Engineer: An arginine juts from a helix near the end of our target, an AMP-binding enzyme C-terminal domain-containing protein from a Peptococcaceae bacterium, and a 93-residue minibinder sits against it.

The target is: MMQKKTPERALFNYRELEDYLLTYPSVADVAVLPDLAVGEEVIAYVVPVPGVFDPERLKAFFMKKLKSRNITGFIEYRDSLPRSNTGKLYIRRLLKAVVEEK

The starting binder is: LKRDKRILDEIFRTFKKLLELDPDSKEYKRELKKLIRLMEEYAKGKSPLLDDMIRDIKRAVKNGDSADEISRMNYSLLHEIKKNFPERVAAAQ

Computed backbone of the complex, before any changes:
Amino acid sequence: MMQKKTPERALFNYRELEDYLLTYPSVADVAVLPDLAVGEEVIAYVVPVPGVFDPERLKAFFMKKLKSRNITGFIEYRDSLPRSNTGKLYIRRLLKAVVEEK
Amino acid sequence: LKRDKRILDEIFRTFKKLLELDPDSKEYKRELKKLIRLMEEYAKGKSPLLDDMIRDIKRAVKNGDSADEISRMNYSLLHEIKKNFPERVAAAQ
């Protein structure tokens, strides 16, 4: 009974992964969600900075963090993320797009 | 098991419908209450984690948290269901 309760997993804050990816020079924006379609633990929706961009280097950067946390994940690139004028993510619009594509 | 599959199908359908609805509408409020009821019914006797996540969702609704935050919480619950109970859903077929 008690072993089924895993507070750290249930309360895992995807913000840590978003903040990590935002430190990478070619990442302009990111949102991290659980992956319902592929079955990975997380998907990072990344908007790259225009210009020189190496997706394999960014993938390796992300995988290093995922490995350190013992979780699985995937990067998906997008042209933009739906944000308000104050920069707040419109999560429902992102989820609608993600669910519709699946 | 057949019952669980039917409830889970209704959960996913209701979740998708909520993404389309105006959060200030009566229909949104009705469908959100329906979703929470369905999740409680599905989770009964299955996992303390699911119970905790549903409790957090209900608290967020009571506190007037945004529809975006509530949708993120609902989505995370669906992910947890898929990850931890795929055999039960598959066995119903």
């Amino acid at each position: 009974m008690m072993q089924k309760k895993t507070p750290e997993r249930a309360l895992f804050n995807y913000r840590e992964l978003e903040d990590y990816l935002l430190t990478y020079p070619s990442v302009a924006d990111v949102a991290v969600l659980p992956d319902l379609a592929v079955g990975e633990e997380v998907i990072a929706y990344v908007v790259p900075v225009p210009g020189v961009f190496d997706p394999e280097r960014l993938k390796a950067f992300f995988m290093k963090k995922l490995k350190s946390r013992n979780i699985t994940g995937f990067i998906e690139y997008r042209d933009s993320l739906p944000r308000s004028n104050t920069g707040k993510l419109y999560i429902r619009r992102l989820l609608k797009a993600v669910v519709e594509e699946k | 098991l057949k019952r669980d599959k039917r409830i889970l199908d209704e959960i996913f359908r209701t979740f998708k419908k909520l993404l389309e609805l105006d959060p200030d509408s009566k229909e949104y409020k009705r469908e959100l209450k329906k979703l929470i009821r369905l999740m409680e019914e599905y989770a009964k006797g299955k996992s303390p984690l699911l119970d905790d996540m549903i409790r957090d969702i209900k608290r967020a609704v009571k506190n007037g948290d945004s529809a975006d935050e509530i949708s993120r919480m609902n989505y995370s619950l669906l992910h947890e269901i898929k990850k931890n109970f795929p055999e039960r859903v598959a066995a119903a077929q």

How do they meet?

Analyst: All structures and outcomes here are computed rather than measured, with each mutation's effect inferred from how the modelled interface is rated. That arginine, target Arg92, hydrogen-bonds to the backbone of binder Leu18, Leu19 and Leu21, where helix 1 ends. The binder's helix 4 runs from target Ile91 to the loop carrying Pro34 and Leu36.

Engineer: The starting binder is the current lead for the first trial. In the model, do Y75M and K82Y tighten or loosen the complex?

Analyst: Neither; the modelled complex is about as tight, so the lead stays. Both positions lose hydrogen bonds to the target's backbone, but Met75 still packs on target Pro34, Leu36 and Leu95, and Tyr82 on Leu36. The pose shifts and binder Arg72 gains a salt bridge with target Glu18, which may compensate.

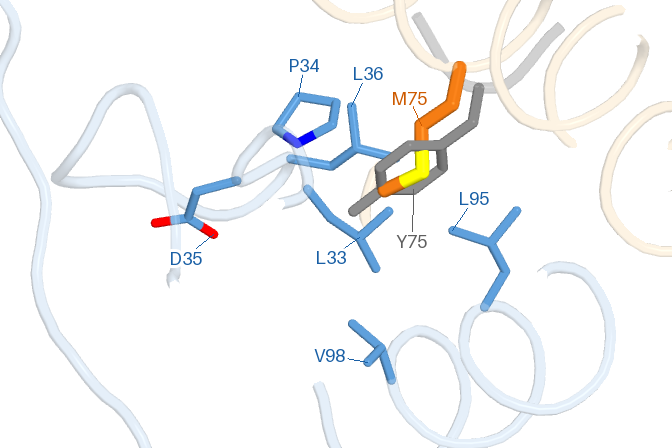
Y75M near target Pro34, Leu36 and Leu95, with the old side chain gray, the new one orange and target residues blue. The close-ups each come from a single predicted structure, whose polar contacts are dashed; the text goes by what most predictions agree on, which may be fewer bonds.

Engineer: What's the binding verdict on L18I?

Analyst: Indifferent: no real predicted change, and it is not kept. The pose shifts, but binder position 18 bonds to target Arg92 through its backbone, which isoleucine supplies just as leucine does.

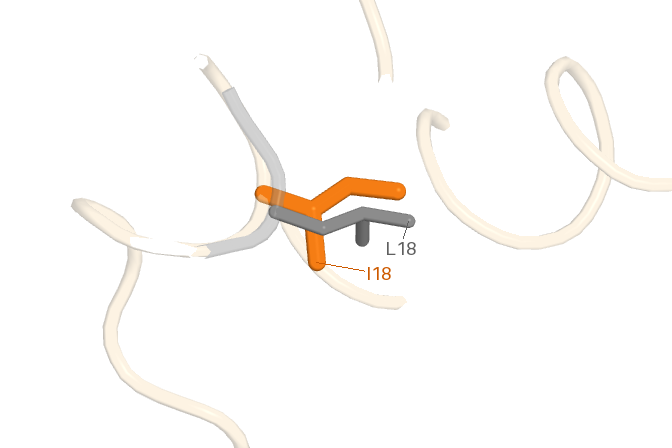
L18I, with no target residue close enough to be drawn.

Engineer: Is it true that A67Y with R72V would leave binding unaffected?

Analyst: No, predicted binding drops. In the lead, binder Ala67 grazes target Arg92 and Arg72 rests on target Ile91. The variant has no reliable pose, so its contacts are unknown. Crowding by tyrosine or the loss of arginine's reach could be responsible.

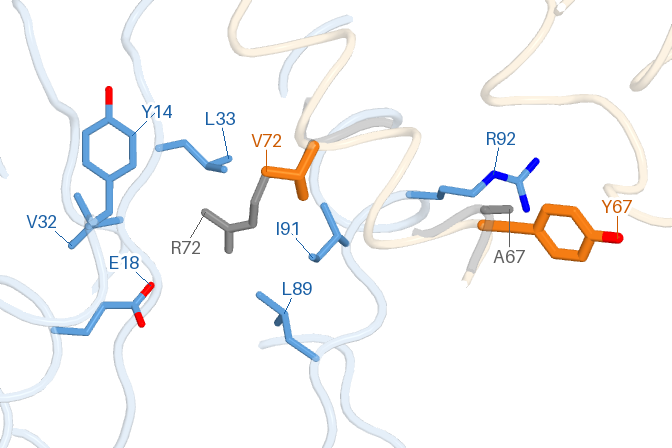
A67Y and R72V laid onto the earlier pose, near target Glu18, Ile91 and Arg92.

Engineer: Characterise the binding outcome of A67W with Y75I.

Analyst: Greatly impaired predicted binding. Again the model cannot place the binder with confidence. Both this pair and the previous one replace binder Ala67 with a large ring, suggesting limited room beside target Arg92. But this one also removes Tyr75 from the target's hydrophobic patch, so the blame cannot be assigned.

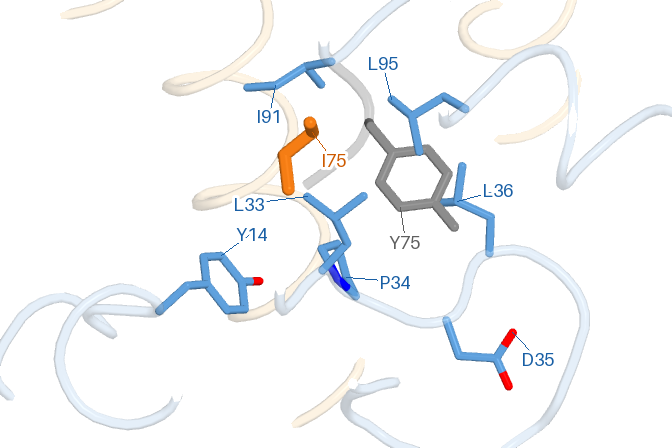
Y75I near target Leu33, Pro34, Leu36 and Leu95.

Engineer: Do E20V and P23I tighten or loosen the modelled complex?

Analyst: Neither, and the lead stands. Binder Glu20's salt bridge with target Lys96 disappears, as does Pro23's packing on target Arg92; the replacements only brush the surface. The pose shifts and binder Phe15 meets target Leu95, so new contacts may offset the losses.

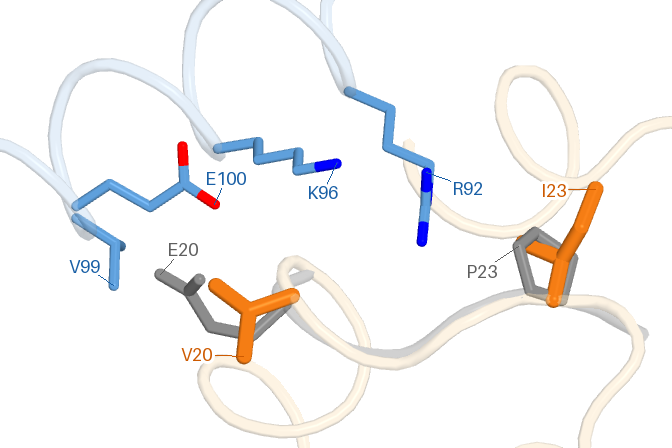
E20V and P23I near target Arg92, Lys96 and Val99, with the old binder laid onto the new pose.

Engineer: What's the verdict on P86M?

Analyst: Favorable: stronger predicted binding, and this becomes the current lead. Neither residue has a steady target contact here, so the effect looks indirect. Proline lacks the amide hydrogen that helices use, and replacing it may regularise helix 4. Elsewhere, binder Leu19 gains packing on target Lys96, and Tyr75 on target Leu33.

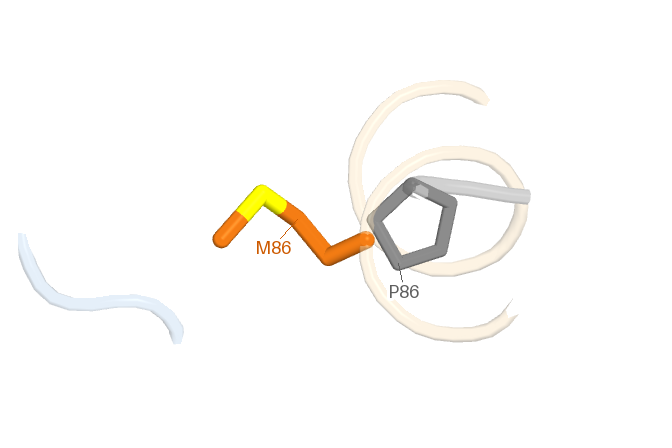
P86M, with no target residue close enough to be drawn.

Engineer: Would M73L with H79W leave binding unaffected?

Analyst: No, binding is predicted to drop, so the lead stays. Binder position 73 has no steady contact either way. His79 packs on target Pro34, whereas Trp79 also reaches Leu36 and Glu41 and bonds to the backbone of Asp35. Those added contacts don't explain the decline, and either mutation could cause it.

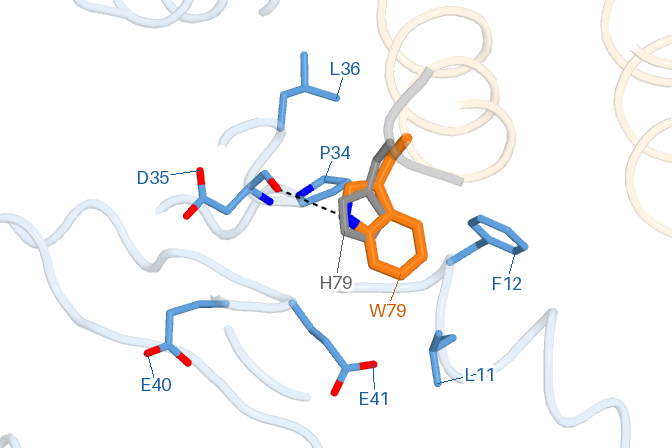
H79W near target Pro34, Asp35, Leu36 and Glu41.

Engineer: How would you characterise K83D?

Analyst: Impaired binding in the model. Binder Lys83 forms a salt bridge with target Glu41, while Asp83 makes no steady contact, and binder Tyr75 slips off target Leu33. A negative charge probably suits this acidic neighbourhood poorly.

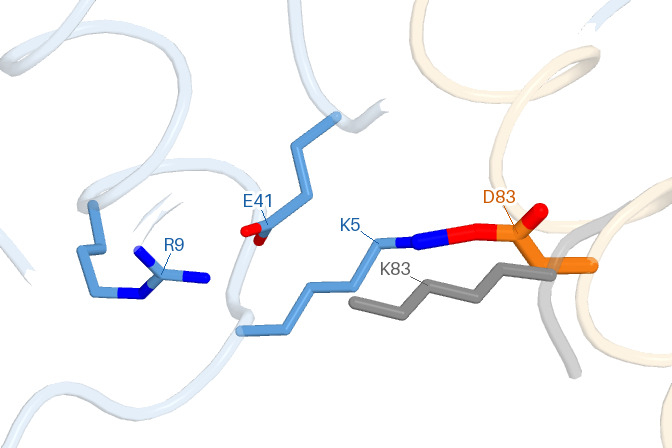
K83D near target Lys5, Arg9 and Glu41.

Engineer: In the model, do D56E and R59L tighten or loosen the complex?

Analyst: They tighten it, and both join the current lead. Neither original residue touches the target steadily, nor does Leu59, but the longer Glu56 packs on target Glu8 and Phe12. Binder Met53 and Ile57 also settle on that phenylalanine, and Arg72 bonds to its backbone. Helix 3 seems to gain a foothold, though neither mutation can be credited alone.

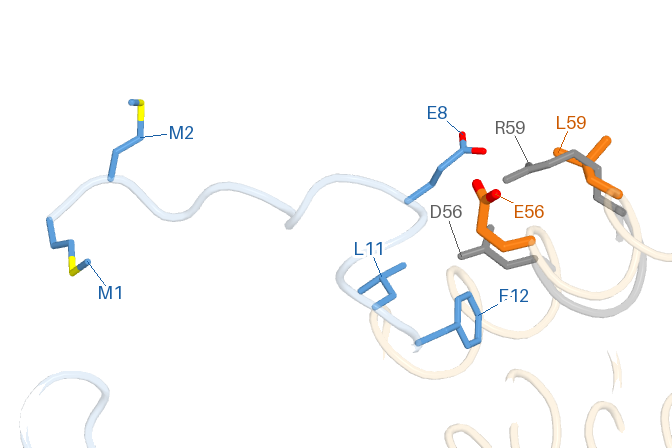
D56E and R59L near target Glu8, Leu11 and Phe12.

Engineer: What's the binding verdict on L18I with Y75E?

Analyst: Very unfavorable: much weaker predicted binding. Binder Ile18 keeps its backbone bond to target Arg92. Glu75 still lies against target Pro34, Leu36 and Leu95, but loses tyrosine's hydrogen bond to Pro34. Since L18I alone was neutral earlier, the likely cost is burying a charge among nonpolar side chains.

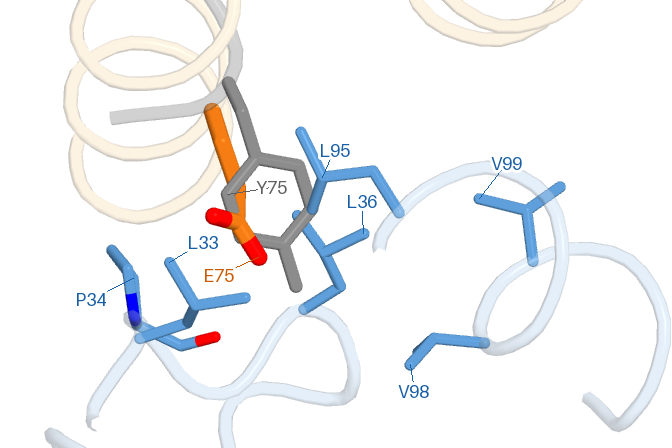
Y75E near target Pro34, Leu36, Leu95 and Val98.

Engineer: Is it true that H79Y would leave binding unaffected?

Analyst: No, predicted binding rises, making this the current lead. Where binder His79 packs on target Pro34, Tyr79 extends across Asp35, Leu36 and Val38 too. Binder Phe15 gains target Val99 and Tyr75 gains target Val98, although Lys83's salt bridge is lost. The tyrosine ring plausibly fits this loop better.

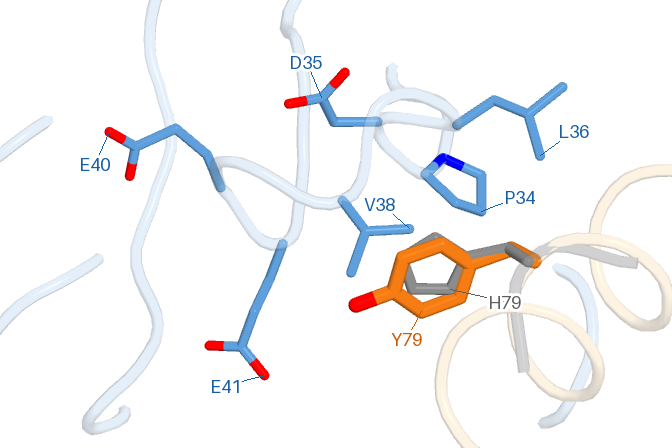
H79Y near target Pro34, Asp35, Leu36 and Val38.

Engineer: Characterise the outcome of Y75G.

Analyst: Impaired predicted binding. Binder Tyr75 covers target Leu33, Pro34, Leu36, Leu95 and Val98 and bonds to the Pro34 backbone. Glycine hardly reaches the patch, and binder Tyr79 loses target Pro34 as well. The change probably leaves a hollow and makes the helix more flexible.

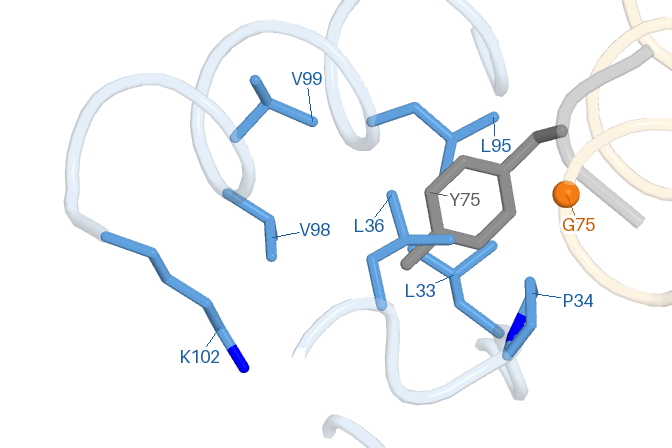
Y75G near target Leu33, Pro34, Leu36, Leu95 and Val98.

Engineer: Do L19A and E20R tighten or loosen the modelled complex?

Analyst: They loosen it greatly. Binder Leu19 packs on target Arg92, Leu95 and Lys96, but alanine retains only Lys96 and loses the backbone bond to Arg92. Arg20 puts a like charge beside target Lys96, while pairing with target Glu100. Valine at 20 was tolerated earlier, so I suspect the missing leucine, though it isn't isolated.

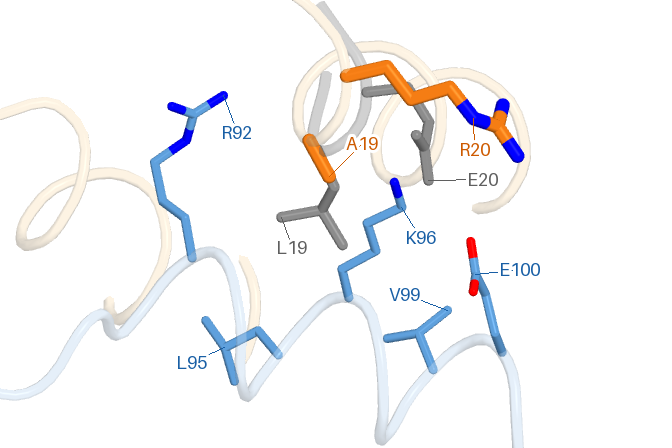
L19A and E20R near target Arg92, Leu95, Lys96 and Glu100.

Engineer: What's the verdict on E69P?

Analyst: Very unfavorable: far weaker computed binding. Binder position 69 has no steady target contact before or after, but the pose shifts, with Phe15 leaving target Val99, Glu20 leaving target Lys96 and Arg72 leaving target Asn13. Proline may distort helix 4 right beside binder Asp68, which grips target Ile91 and Arg92.

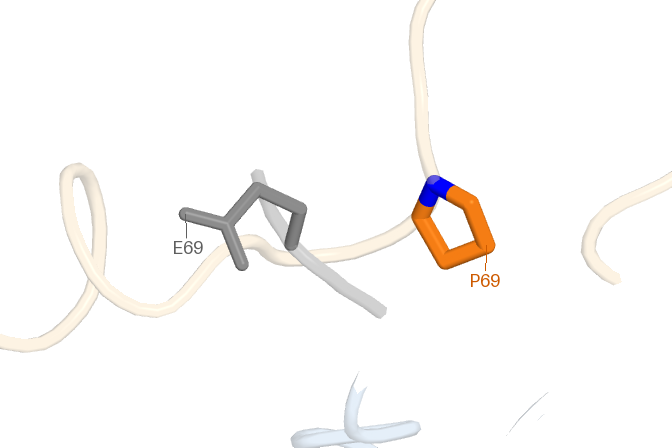
E69P, with the old binder laid onto the new pose and no target residue close enough to be drawn.

Engineer: Would K82V leave binding unaffected?

Analyst: No, the model has binding drop. Valine keeps binder Lys82's packing on target Val38 but loses its hydrogen bond to the backbone of target Leu36. Tyrosine also lost that bond, in a pair that came out neutral, so valine's short reach or poor fit in helices may contribute.

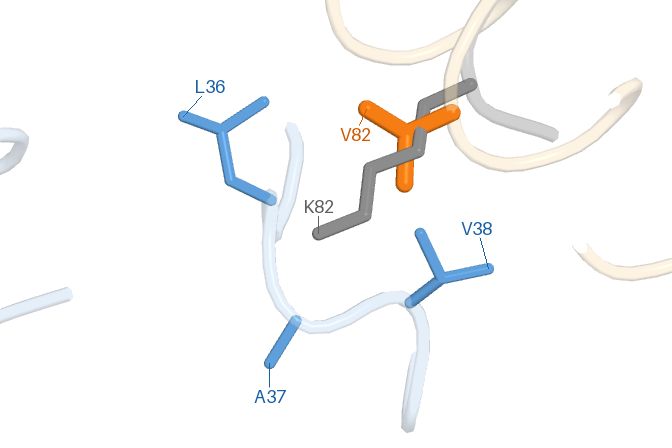
K82V near target Leu36, Ala37 and Val38.

Engineer: Characterise D68E with M86R.

Analyst: Essentially unchanged predicted binding, so neither is kept. Binder Glu68 preserves aspartate's contacts with target Ile91 and Arg92, adding Tyr90 and a bond to the Ile91 backbone. Met86 by now packs on target Val38; arginine does too, and bonds to its backbone. These extra contacts bring no evident gain.

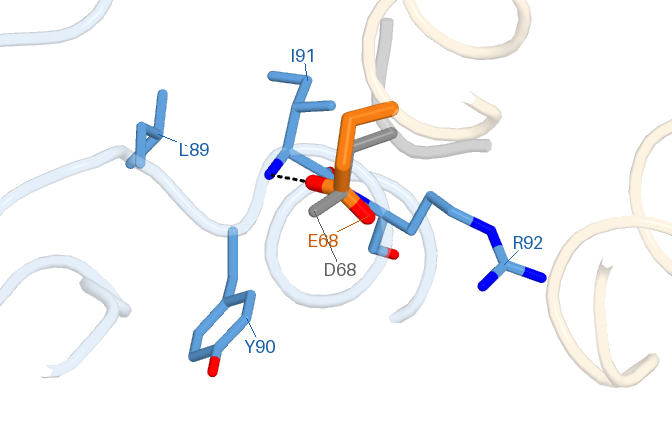
D68E near target Tyr90, Ile91 and Arg92.

Engineer: In the model, does E20K tighten or loosen the complex?

Analyst: Neither, and the lead stays. Binder Glu20's salt bridge with target Lys96 goes, and lysine only skims Arg92 and Lys96. Water probably competes for that bridge, making it worth little. This strengthens the suspicion that L19A drove the earlier large loss.

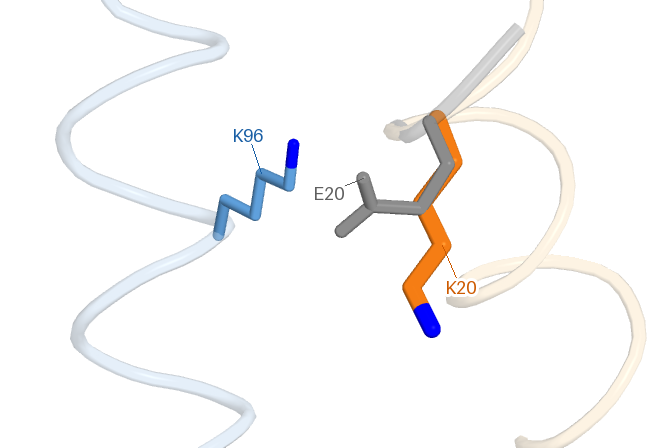
E20K near target Lys96.

Engineer: What's the binding verdict on Y79D?

Analyst: Unfavorable: weaker predicted binding. Binder Asp79 keeps target Pro34 and Leu36 but loses Asp35 and Val38, and the Phe15 and Tyr75 contacts that arrived with Tyr79 vanish. A small acid probably covers too little of a loop that is already acidic.

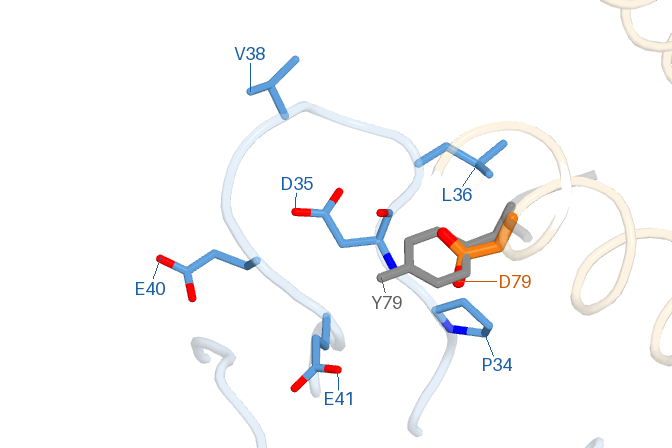
Y79D near target Pro34, Asp35, Leu36 and Val38.

Engineer: Is it true that D65W would leave binding unaffected?

Analyst: Yes, essentially unaffected in the prediction, and it is not kept. Asp65, in a binder loop, has no steady contact. Tryptophan reaches target Thr6 and Pro7, while binder Met53 loses target Leu11, so the gain and loss may cancel.

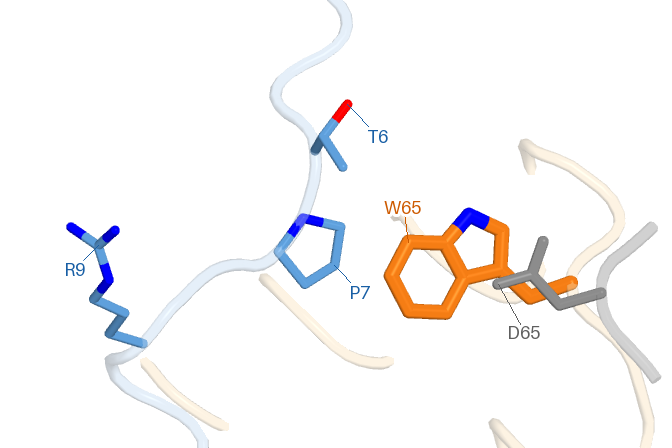
D65W near target Thr6, Pro7 and Arg9.

Engineer: Which design comes out best overall?

Analyst: The one carrying D56E, R59L, H79Y and P86M. Its modelled interface is confident and its predicted binding far better than the starting binder's.

Its sequence is: LKRDKRILDEIFRTFKKLLELDPDSKEYKRELKKLIRLMEEYAKGKSPLLDDMIREIKLAVKNGDSADEISRMNYSLLYEIKKNFMERVAAAQ

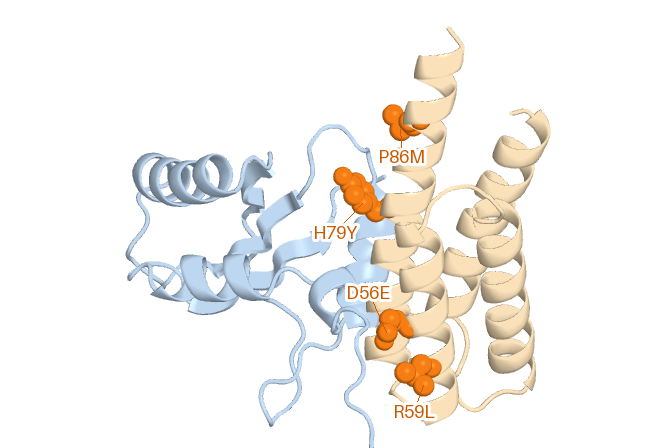
The final complex, with the target pale blue, the binder pale orange and side chains that differ from the start as orange spheres.

Engineer: So what does this target want from a binder?

Analyst: The predictions favor holding target Arg92 between the backbone at the end of binder helix 1 and an acid at 68, with Leu19 packed alongside. They favor a large, uncharged side chain at binder 75 for the patch around target Pro34, Leu36 and Leu95: tyrosine serves, and methionine is tolerated in a paired change. Along the adjoining target loop, they prefer binder Tyr79 and a long side chain such as Lys82. Target Phe12 offers a further foothold for binder Met53, Glu56 and Ile57.

They disfavor proline at binder 69 or 86, acids at 75, 79 or 83, glycine at 75 and valine at 82. Shrinking Leu19 and putting large rings at 67 also look risky, though both appear only in pairs. Binder position 20 is forgiving, and extra contacts alone are no guarantee of stronger predicted binding.